The binder covered a largely hydrophobic, lysine-edged surface of N-(5'-phosphoribosyl)anthranilate isomerase, formed by the two ends of the target chain and neighbouring helices and loops.

Target sequence: MKIKVCGMKFPGNIRDLSKLPVCYMGMIFYDKSPRFADGLTFADVNILPSHIQRVGVFVNADIDFIMEKVNKYNLGLVQLHGSESAAFCKELDKTIPVIKAFNVSDISDFGQTKVYEDACSYFLFDTKTPQHGGSGLKFDWQILDAYTGKRNFFLSGGISAGDTESIKKIQHPKFYGIDLNSKFETEPGLKDITQLQQFIKALVL

The starting binder, a 115-residue nanobody: QLQLVESGGGLVQAGGSMRLSCAASRNPGFLNVGWHRQAPGKQRELVAKIVMEITVYADSVKGRFTISRDNTKNTVYLQMNSLKVEDTAVYYCAASNDILRFDYWGQGTQVTVSS

Co-folded model of the target and the binder:
Amino acid sequence: MKIKVCGMKFPGNIRDLSKLPVCYMGMIFYDKSPRFADGLTFADVNILPSHIQRVGVFVNADIDFIMEKVNKYNLGLVQLHGSESAAFCKELDKTIPVIKAFNVSDISDFGQTKVYEDACSYFLFDTKTPQHGGSGLKFDWQILDAYTGKRNFFLSGGISAGDTESIKKIQHPKFYGIDLNSKFETEPGLKDITQLQQFIKALVL
Amino acid sequence: QLQLVESGGGLVQAGGSMRLSCAASRNPGFLNVGWHRQAPGKQRELVAKIVMEITVYADSVKGRFTISRDNTKNTVYLQMNSLKVEDTAVYYCAASNDILRFDYWGQGTQVTVSS
């Protein structure tokens, strides 16, 4: 199981995160998000050790904007959290690994993933929300058994410190990692590092 | 292809000490490194692991065993002190970039503790 922490926005917070056993750091490049990473320089991000991959998160952005951020921050992955088509994802995935996010509230929502199986490197399953990504809502994880696709996935949506035992019980063969965001914050974009550290410690014990 | 190779096993008397080593053929910067063991007729069990700054020991070895790593040598160590007959097992080195699971396993090294 890999750990992804999304919605990073503040340079000091990124530096503190770099000391945790996390594999992916997400920066949101969507100006309607309260976690919009609008003030980060390359230097702020370049302090990350090589085991932490840089993920840019976008919502229906054009290719030029995506590639600008990819080059500015030397991103290792892009996460597409809007209504991006499979064709758009497939073309981008030729250049950089793509995570396609899906809002999932019941087993019928997994049907949307079929057309993306040959277009993306990873999936992300987020609880259905009126806002794009990071809402903190979640669904019953037993319904993950209804996903029979071939792509590895991140589990997202409302994961909190109380979920350690439930996460440890997930045995789905395509379960790749967890995506942590709003339930580990003191304010939007500012992660509570102590809470993250305690949660990770509880997972590894 | 990345490989983990254990060394340092063998025969030791109860109360003695032994140090196991595990060399990795490459340095991919593993987050999680550890030792497992399997005694005859038993399931493989965790002995010790390091997840970055977090060290975890099985209750049966706490205070007697010490795991350490040297990233400059791509090597993980298990210092075993005050050995008991029940420590007799095949010891496996393991590593991954997963905080809960291990992706890479060594072939194992036999440790036999005689009374």

Residues are numbered sequentially along each chain, not by an antibody scheme. All structures and effects on binding were computed rather than measured. Each variant was made from, and compared with, the best design so far, termed the incumbent.

Initially, the binder's CDR3 lay against the target's N-terminus, where binder Ile99 formed a backbone hydrogen bond with target Met1 and nestled among Met1, Ile3, Leu203 and Val204. CDR2 spanned target Lys19 to Pro21 and the C-terminal Lys201, Val204 and Leu205, while Leu31 of CDR1 rested on target His51.

The predicted effect of N32L+I99L on affinity was strongly detrimental. Binder Asn32, in CDR1, had made no consistent contact, whereas Ile99 had joined both ends of the target. The variant could not be placed reliably, so there were no new contacts to explain the loss or assign it to either edit.

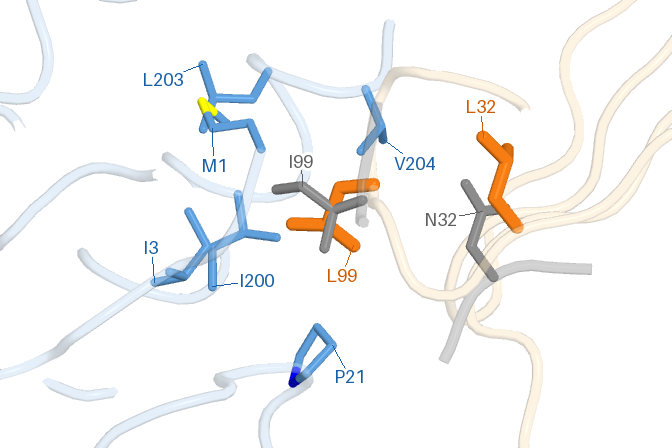
N32L+I99L near target Met1, Ile3, Leu203 and Val204, with old side chains in gray, new ones in orange and target residues in blue. The close-ups each come from a single predicted structure, whose polar contacts are dashed; a bond that most other predictions lack is treated as absent in the text.

The variant carrying I99L alone lost predicted affinity. Leucine kept the backbone hydrogen bond to target Met1 and still touched Ile3, Leu203 and Val204, but exchanged packing against Met1 for Ile200. Since both side chains are hydrophobic and equal in size, the shifted branch point probably fitted less well in this setting.

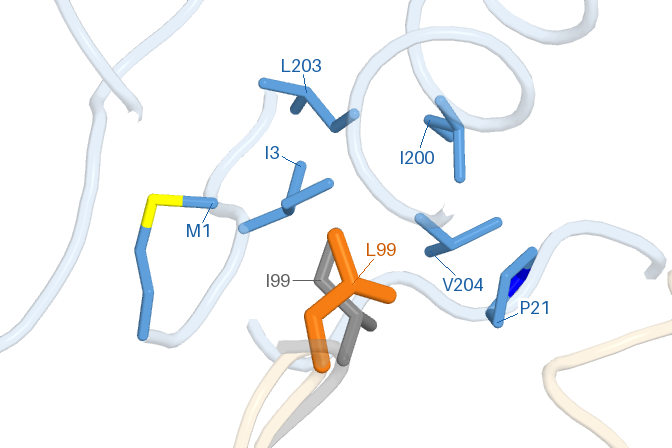
I99L among target Met1, Ile3, Ile200, Leu203 and Val204.

Set against the incumbent, F30P+V56A had the advantage in predicted binding and replaced it. In CDR1, Phe30 had lacked a stable partner, whereas Pro30 rested on target His51. In CDR2, shortening Val56 to alanine left only a glancing contact with target Leu205. Proline may have steadied its loop and alanine may have eased crowding, but their contributions were not separated here.

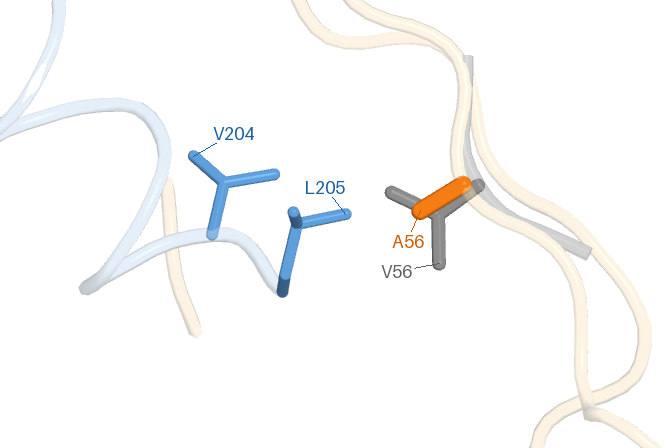
V56A beside target Val204 and Leu205.

The model indicated that V51L+M52R greatly weakened the interface. In CDR2, Val51 had touched target Pro21 and Val204, and Met52 had lain across target Lys19, Leu20, Pro21 and His51. No dependable complex emerged for the variant. Bringing a charged arginine to a nonpolar patch beside a lysine was a plausible, but unisolated, cause.

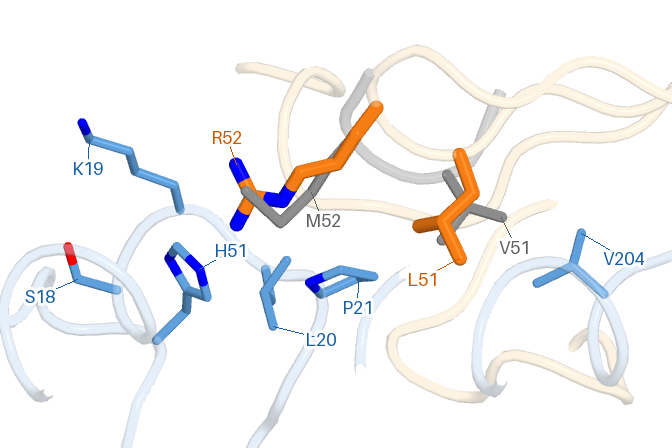
V51L+M52R near target Lys19, Leu20, Pro21, His51 and Val204.

For L31H+N97D, the expected effect on affinity was detrimental. In CDR3, Asp97 retained asparagine's backbone hydrogen bond to target Lys2 and added a salt bridge to it. In CDR1, His31 touched only target His51, where Leu31 had also reached Pro21. Losing that hydrophobic contact may have outweighed the new charge pair.

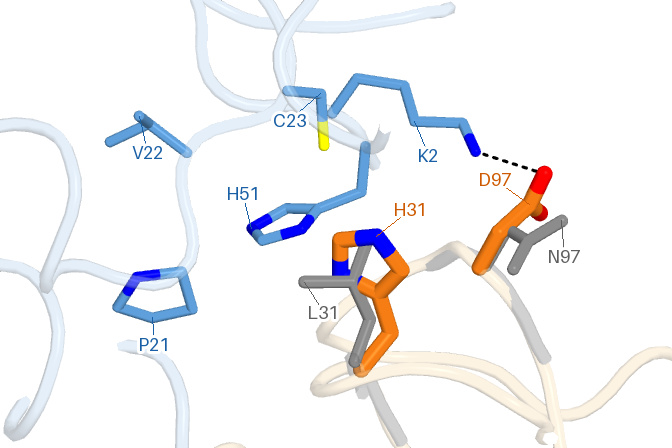
L31H+N97D with target Lys2, Pro21 and His51.

The V51L+L100N variant roughly kept its predicted affinity and was not carried forward. Binder Leu51 held target Pro21 but lost Val204, while Asn100 in CDR3 replaced packing against target Met1 with a hydrogen bond to its backbone. Elsewhere, binder Asp98 gained a salt bridge to target Lys2, as Asn97 lost its hydrogen bond to that lysine and Leu31 left target Pro21. Gains and losses apparently cancelled.

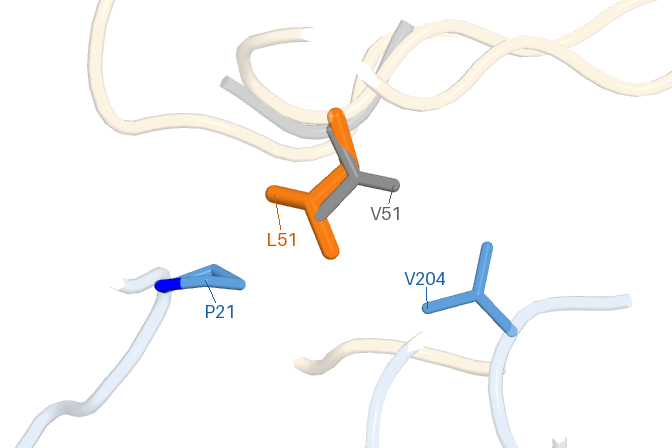
V51L beside target Pro21 and Val204.

Between K49V and the incumbent, predicted binding favored the variant, which took over. Lys49 in CDR2 had both touched target Val204 and donated a hydrogen bond to its backbone; valine kept only the nonpolar contact. Framework Leu46 now reached target Leu205, and binder Ile54 reached target Pro21 and Gln197, although binder Leu31 and Val51 lost target Pro21 and Val204, respectively. A compact side chain, with no charge to desolvate, probably let this face settle more comfortably.

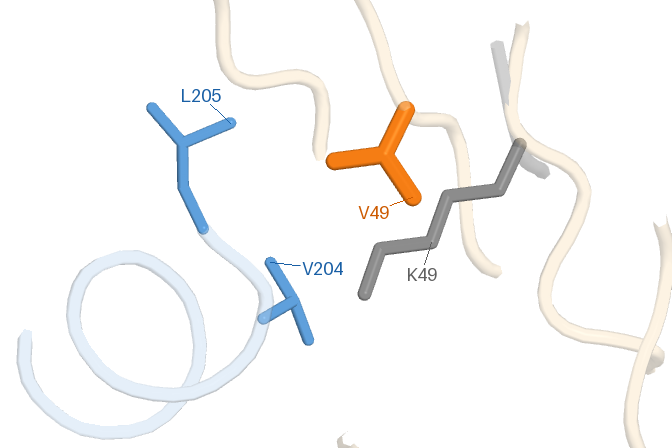
K49V next to target Val204 and Leu205.

According to the model, V51P+A58R severely weakened the interface. Both edits fell in CDR2, where Val51 had rested on target Pro21 and Ala58 had grazed target Leu205. The variant's placement was uncertain, leaving a backbone distorted by proline or crowding by arginine as conjectures.

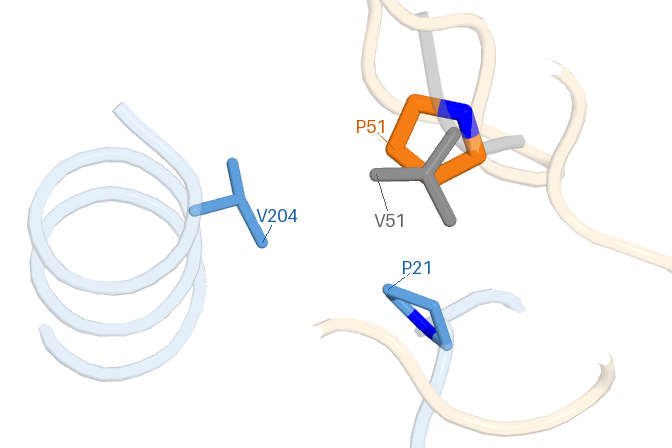
V51P near target Pro21 and Val204.

The computed effect of N97D+I99L on affinity was beneficial, and both edits entered the incumbent. Binder Asn97 had by then only brushed target Lys2, whereas Asp97 made a backbone hydrogen bond and a salt bridge with it. Binder Leu99 preserved the backbone bond to target Met1 and the packing against Ile3 and Val204, while the contact with target Leu203 passed to binder Leu100. Because I99L alone had been unfavorable, the charge pair was the likelier source of the gain, although the surrounding binder had changed since then.

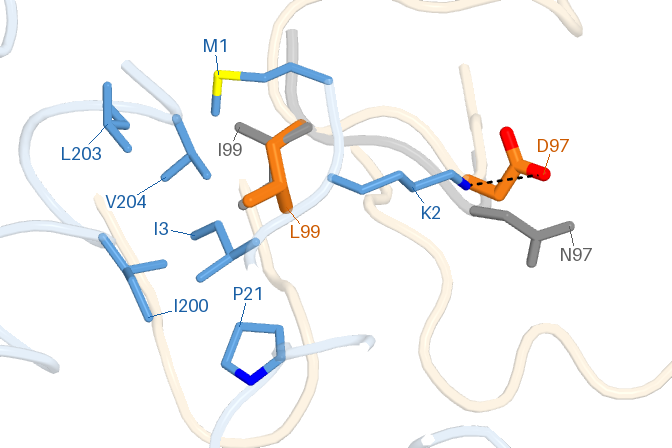
N97D+I99L with target Met1, Lys2, Ile3, Leu203 and Val204.

The N32L+A56V variant was predicted to lose affinity. Binder Leu32 reached target Val204, where asparagine had made no lasting contact, and the restored Val56 added Val204 to alanine's contacts with target Lys201 and Leu205. The added contacts did not explain the loss, though they showed that more hydrophobic contact need not mean a better fit.

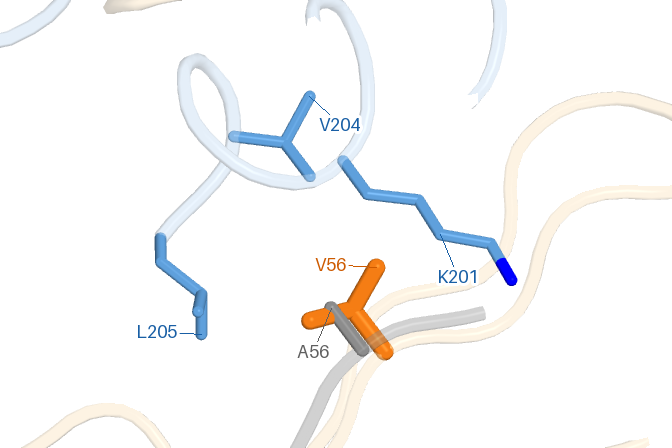
A56V against target Lys201, Val204 and Leu205.

When N32L alone was compared with the incumbent, the incumbent had the advantage in predicted binding. Leu32 again met target Val204, but binder Leu46 lost target Leu205 and binder Asp97 lost its salt bridge to target Lys2. Accommodating leucine seemed to disturb more valuable interactions elsewhere.

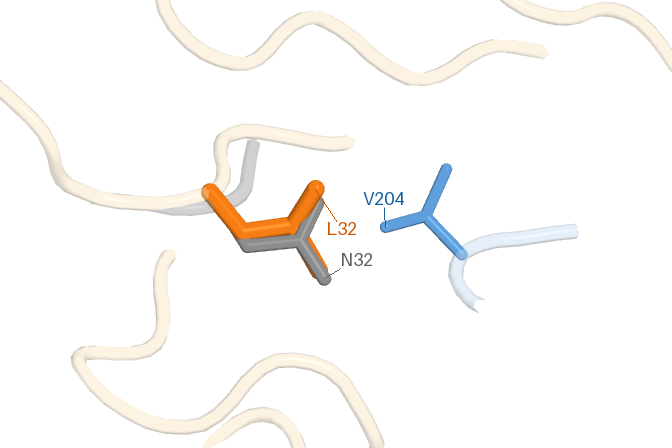
N32L beside target Val204.

In the model, A56V alone greatly weakened the interface. Valine touched target Lys201 and Leu205 just as alanine had, yet binder Ile54 lost target Ile200 and binder Leu99 lost target Val204. The branched side chain may have propped the binder away from the C-terminal helix. The penalty was larger than when N32L accompanied it, so the two effects were not additive.

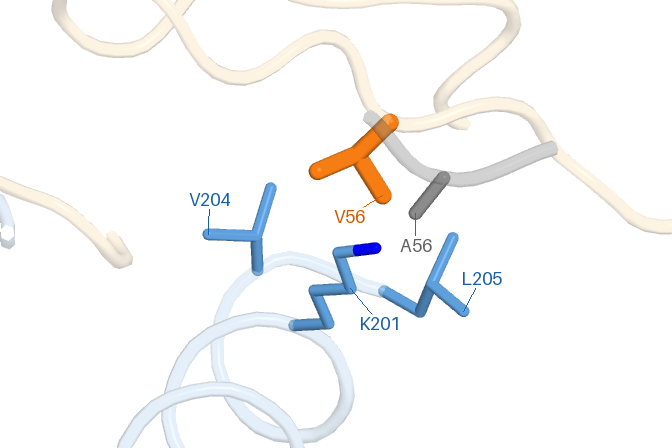
A56V with target Lys201, Val204 and Leu205.

The effect of I54S+D98Y on modelled affinity was strongly detrimental. Ile54 in CDR2 had bridged target Pro21 and the helical residues Gln197, Ile200 and Lys201, while Asp98 in CDR3 had touched target Met1 and hydrogen-bonded to its backbone. No trustworthy arrangement was found for the variant. Small, polar serine would be a poor substitute for that packing, but the tyrosine could also have contributed.

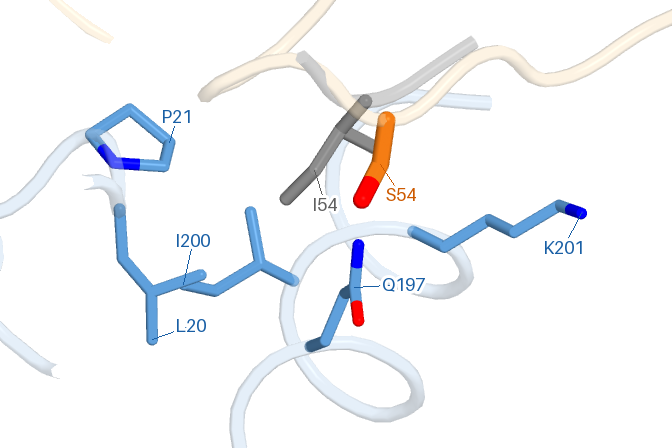
I54S, with the variant laid onto the earlier design's pose, near target Pro21, Gln197, Ile200 and Lys201.

The Y57R+D97G variant lost computed affinity. Position 57 in CDR2 only skimmed target Leu205, whether as tyrosine or arginine. Binder Gly97 kept the backbone hydrogen bond to target Lys2 but could not form the salt bridge, and binder Leu100 left target Leu203. The missing carboxylate, perhaps with a looser CDR3, offered the simplest explanation.

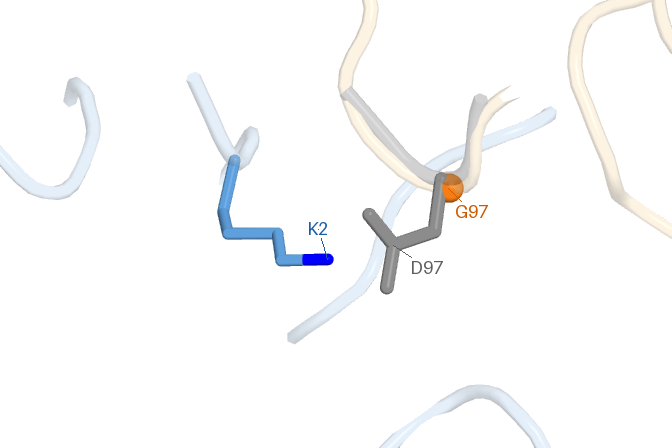
D97G opposite target Lys2.

Against I54Y+Y57M, the incumbent held a large advantage in predicted binding. Binder Tyr54 kept target Pro21 and Ile200 but traded packing against Gln197 and Lys201 for a hydrogen bond to the Lys201 backbone; Met57 remained peripheral. Binder Pro30, Val49 and Met52 lost target His51, Val204 and Lys19, respectively, and binder Lys62 approached the like-charged target Lys201. Such scattered changes suggested that the binder had shifted, possibly to make room for the aromatic ring.

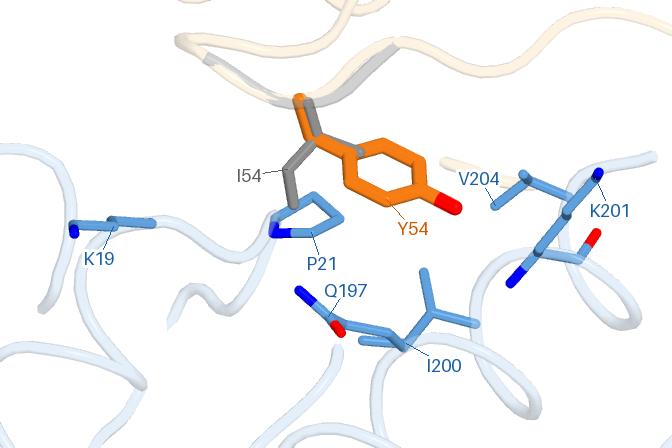
I54Y, with the old binder laid onto the new pose, among target Pro21, Gln197, Ile200 and Lys201.

The model suggested that I54L+D98F weakened the interface. Binder Leu54 lost target Gln197 while keeping isoleucine's other partners. Binder Phe98 spread over target Met1, Lys2 and Tyr176, and Leu100 gained target Val204, but the hydrogen bond from position 98 to Met1 and the Asp97 salt bridge both disappeared. The new packing apparently failed to repay these losses.

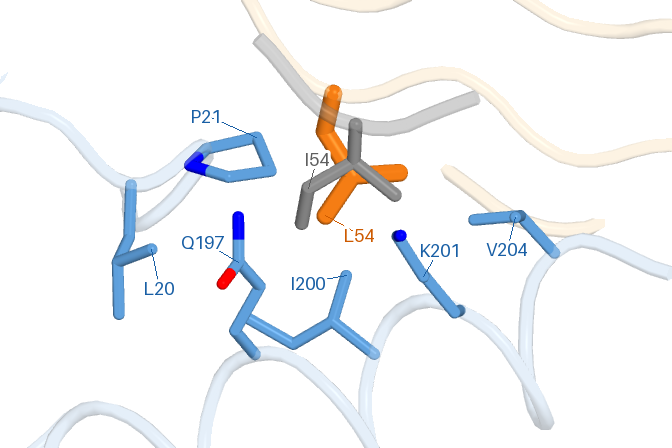
I54L near target Pro21, Gln197, Ile200 and Lys201.

For I54L+D97E, the predicted effect on affinity was detrimental. Binder Leu54 this time lost target Lys201, and Glu97 scarcely reached target Lys2 despite retaining the negative charge. Binder Leu99 also lost its backbone bond to target Met1, and Pro30 left target His51. Glutamate's extra methylene may have spoiled the geometry, although neither edit was tested alone.

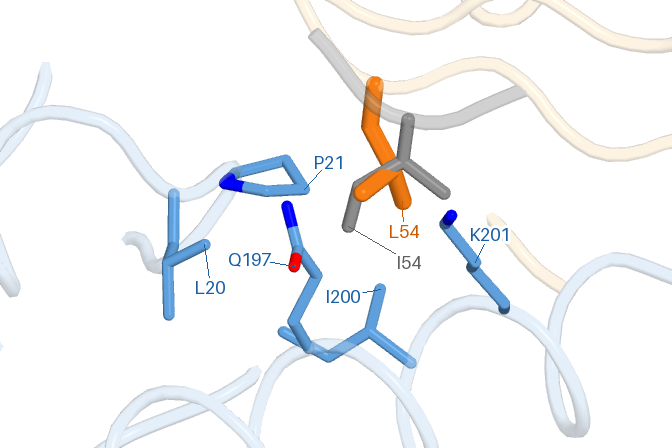
I54L beside target Leu20, Pro21, Gln197, Ile200 and Lys201.

The best design overall was F30P+K49V+V56A+N97D+I99L, which had a confidently modelled interface and was predicted to bind far better than the starting nanobody.

Its sequence: QLQLVESGGGLVQAGGSMRLSCAASRNPGPLNVGWHRQAPGKQRELVAVIVMEITAYADSVKGRFTISRDNTKNTVYLQMNSLKVEDTAVYYCAASDDLLRFDYWGQGTQVTVSS

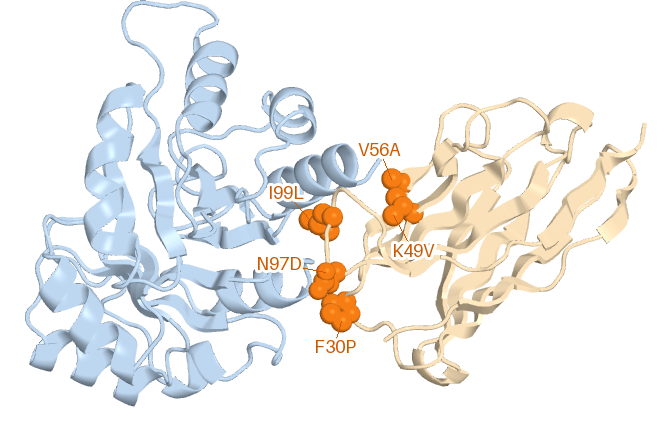
The whole final complex, with the target in pale blue, the binder in pale orange and side chains that differ from the start as orange spheres.

Taken together, the predictions favored a binder that combined precise polar contacts at the target's N-terminus with compact hydrophobic packing around its C-terminus. In CDR3, this meant aspartate at 97 to pair with target Lys2, aspartate at 98 to bond to the target Met1 backbone, and aliphatic residues at 99 and 100 to cover target Met1, Ile3, Leu203 and Val204. In CDR2, they favored valine over lysine at 49, valine at 51 and methionine at 52 around target Pro21, isoleucine at 54 against the C-terminal helix, and a small alanine at 56. In CDR1, proline at 30 supplied a contact with target His51.

The clearest things to avoid, each tested alone, were valine at binder position 56 and leucine at 32. Paired edits also argued, less directly, against histidine at 31, proline at 51, arginine at 52, and replacing Ile54 or either aspartate. On this surface, added bulk tended to lower predicted affinity even when it created new contacts, often while displacing existing ones.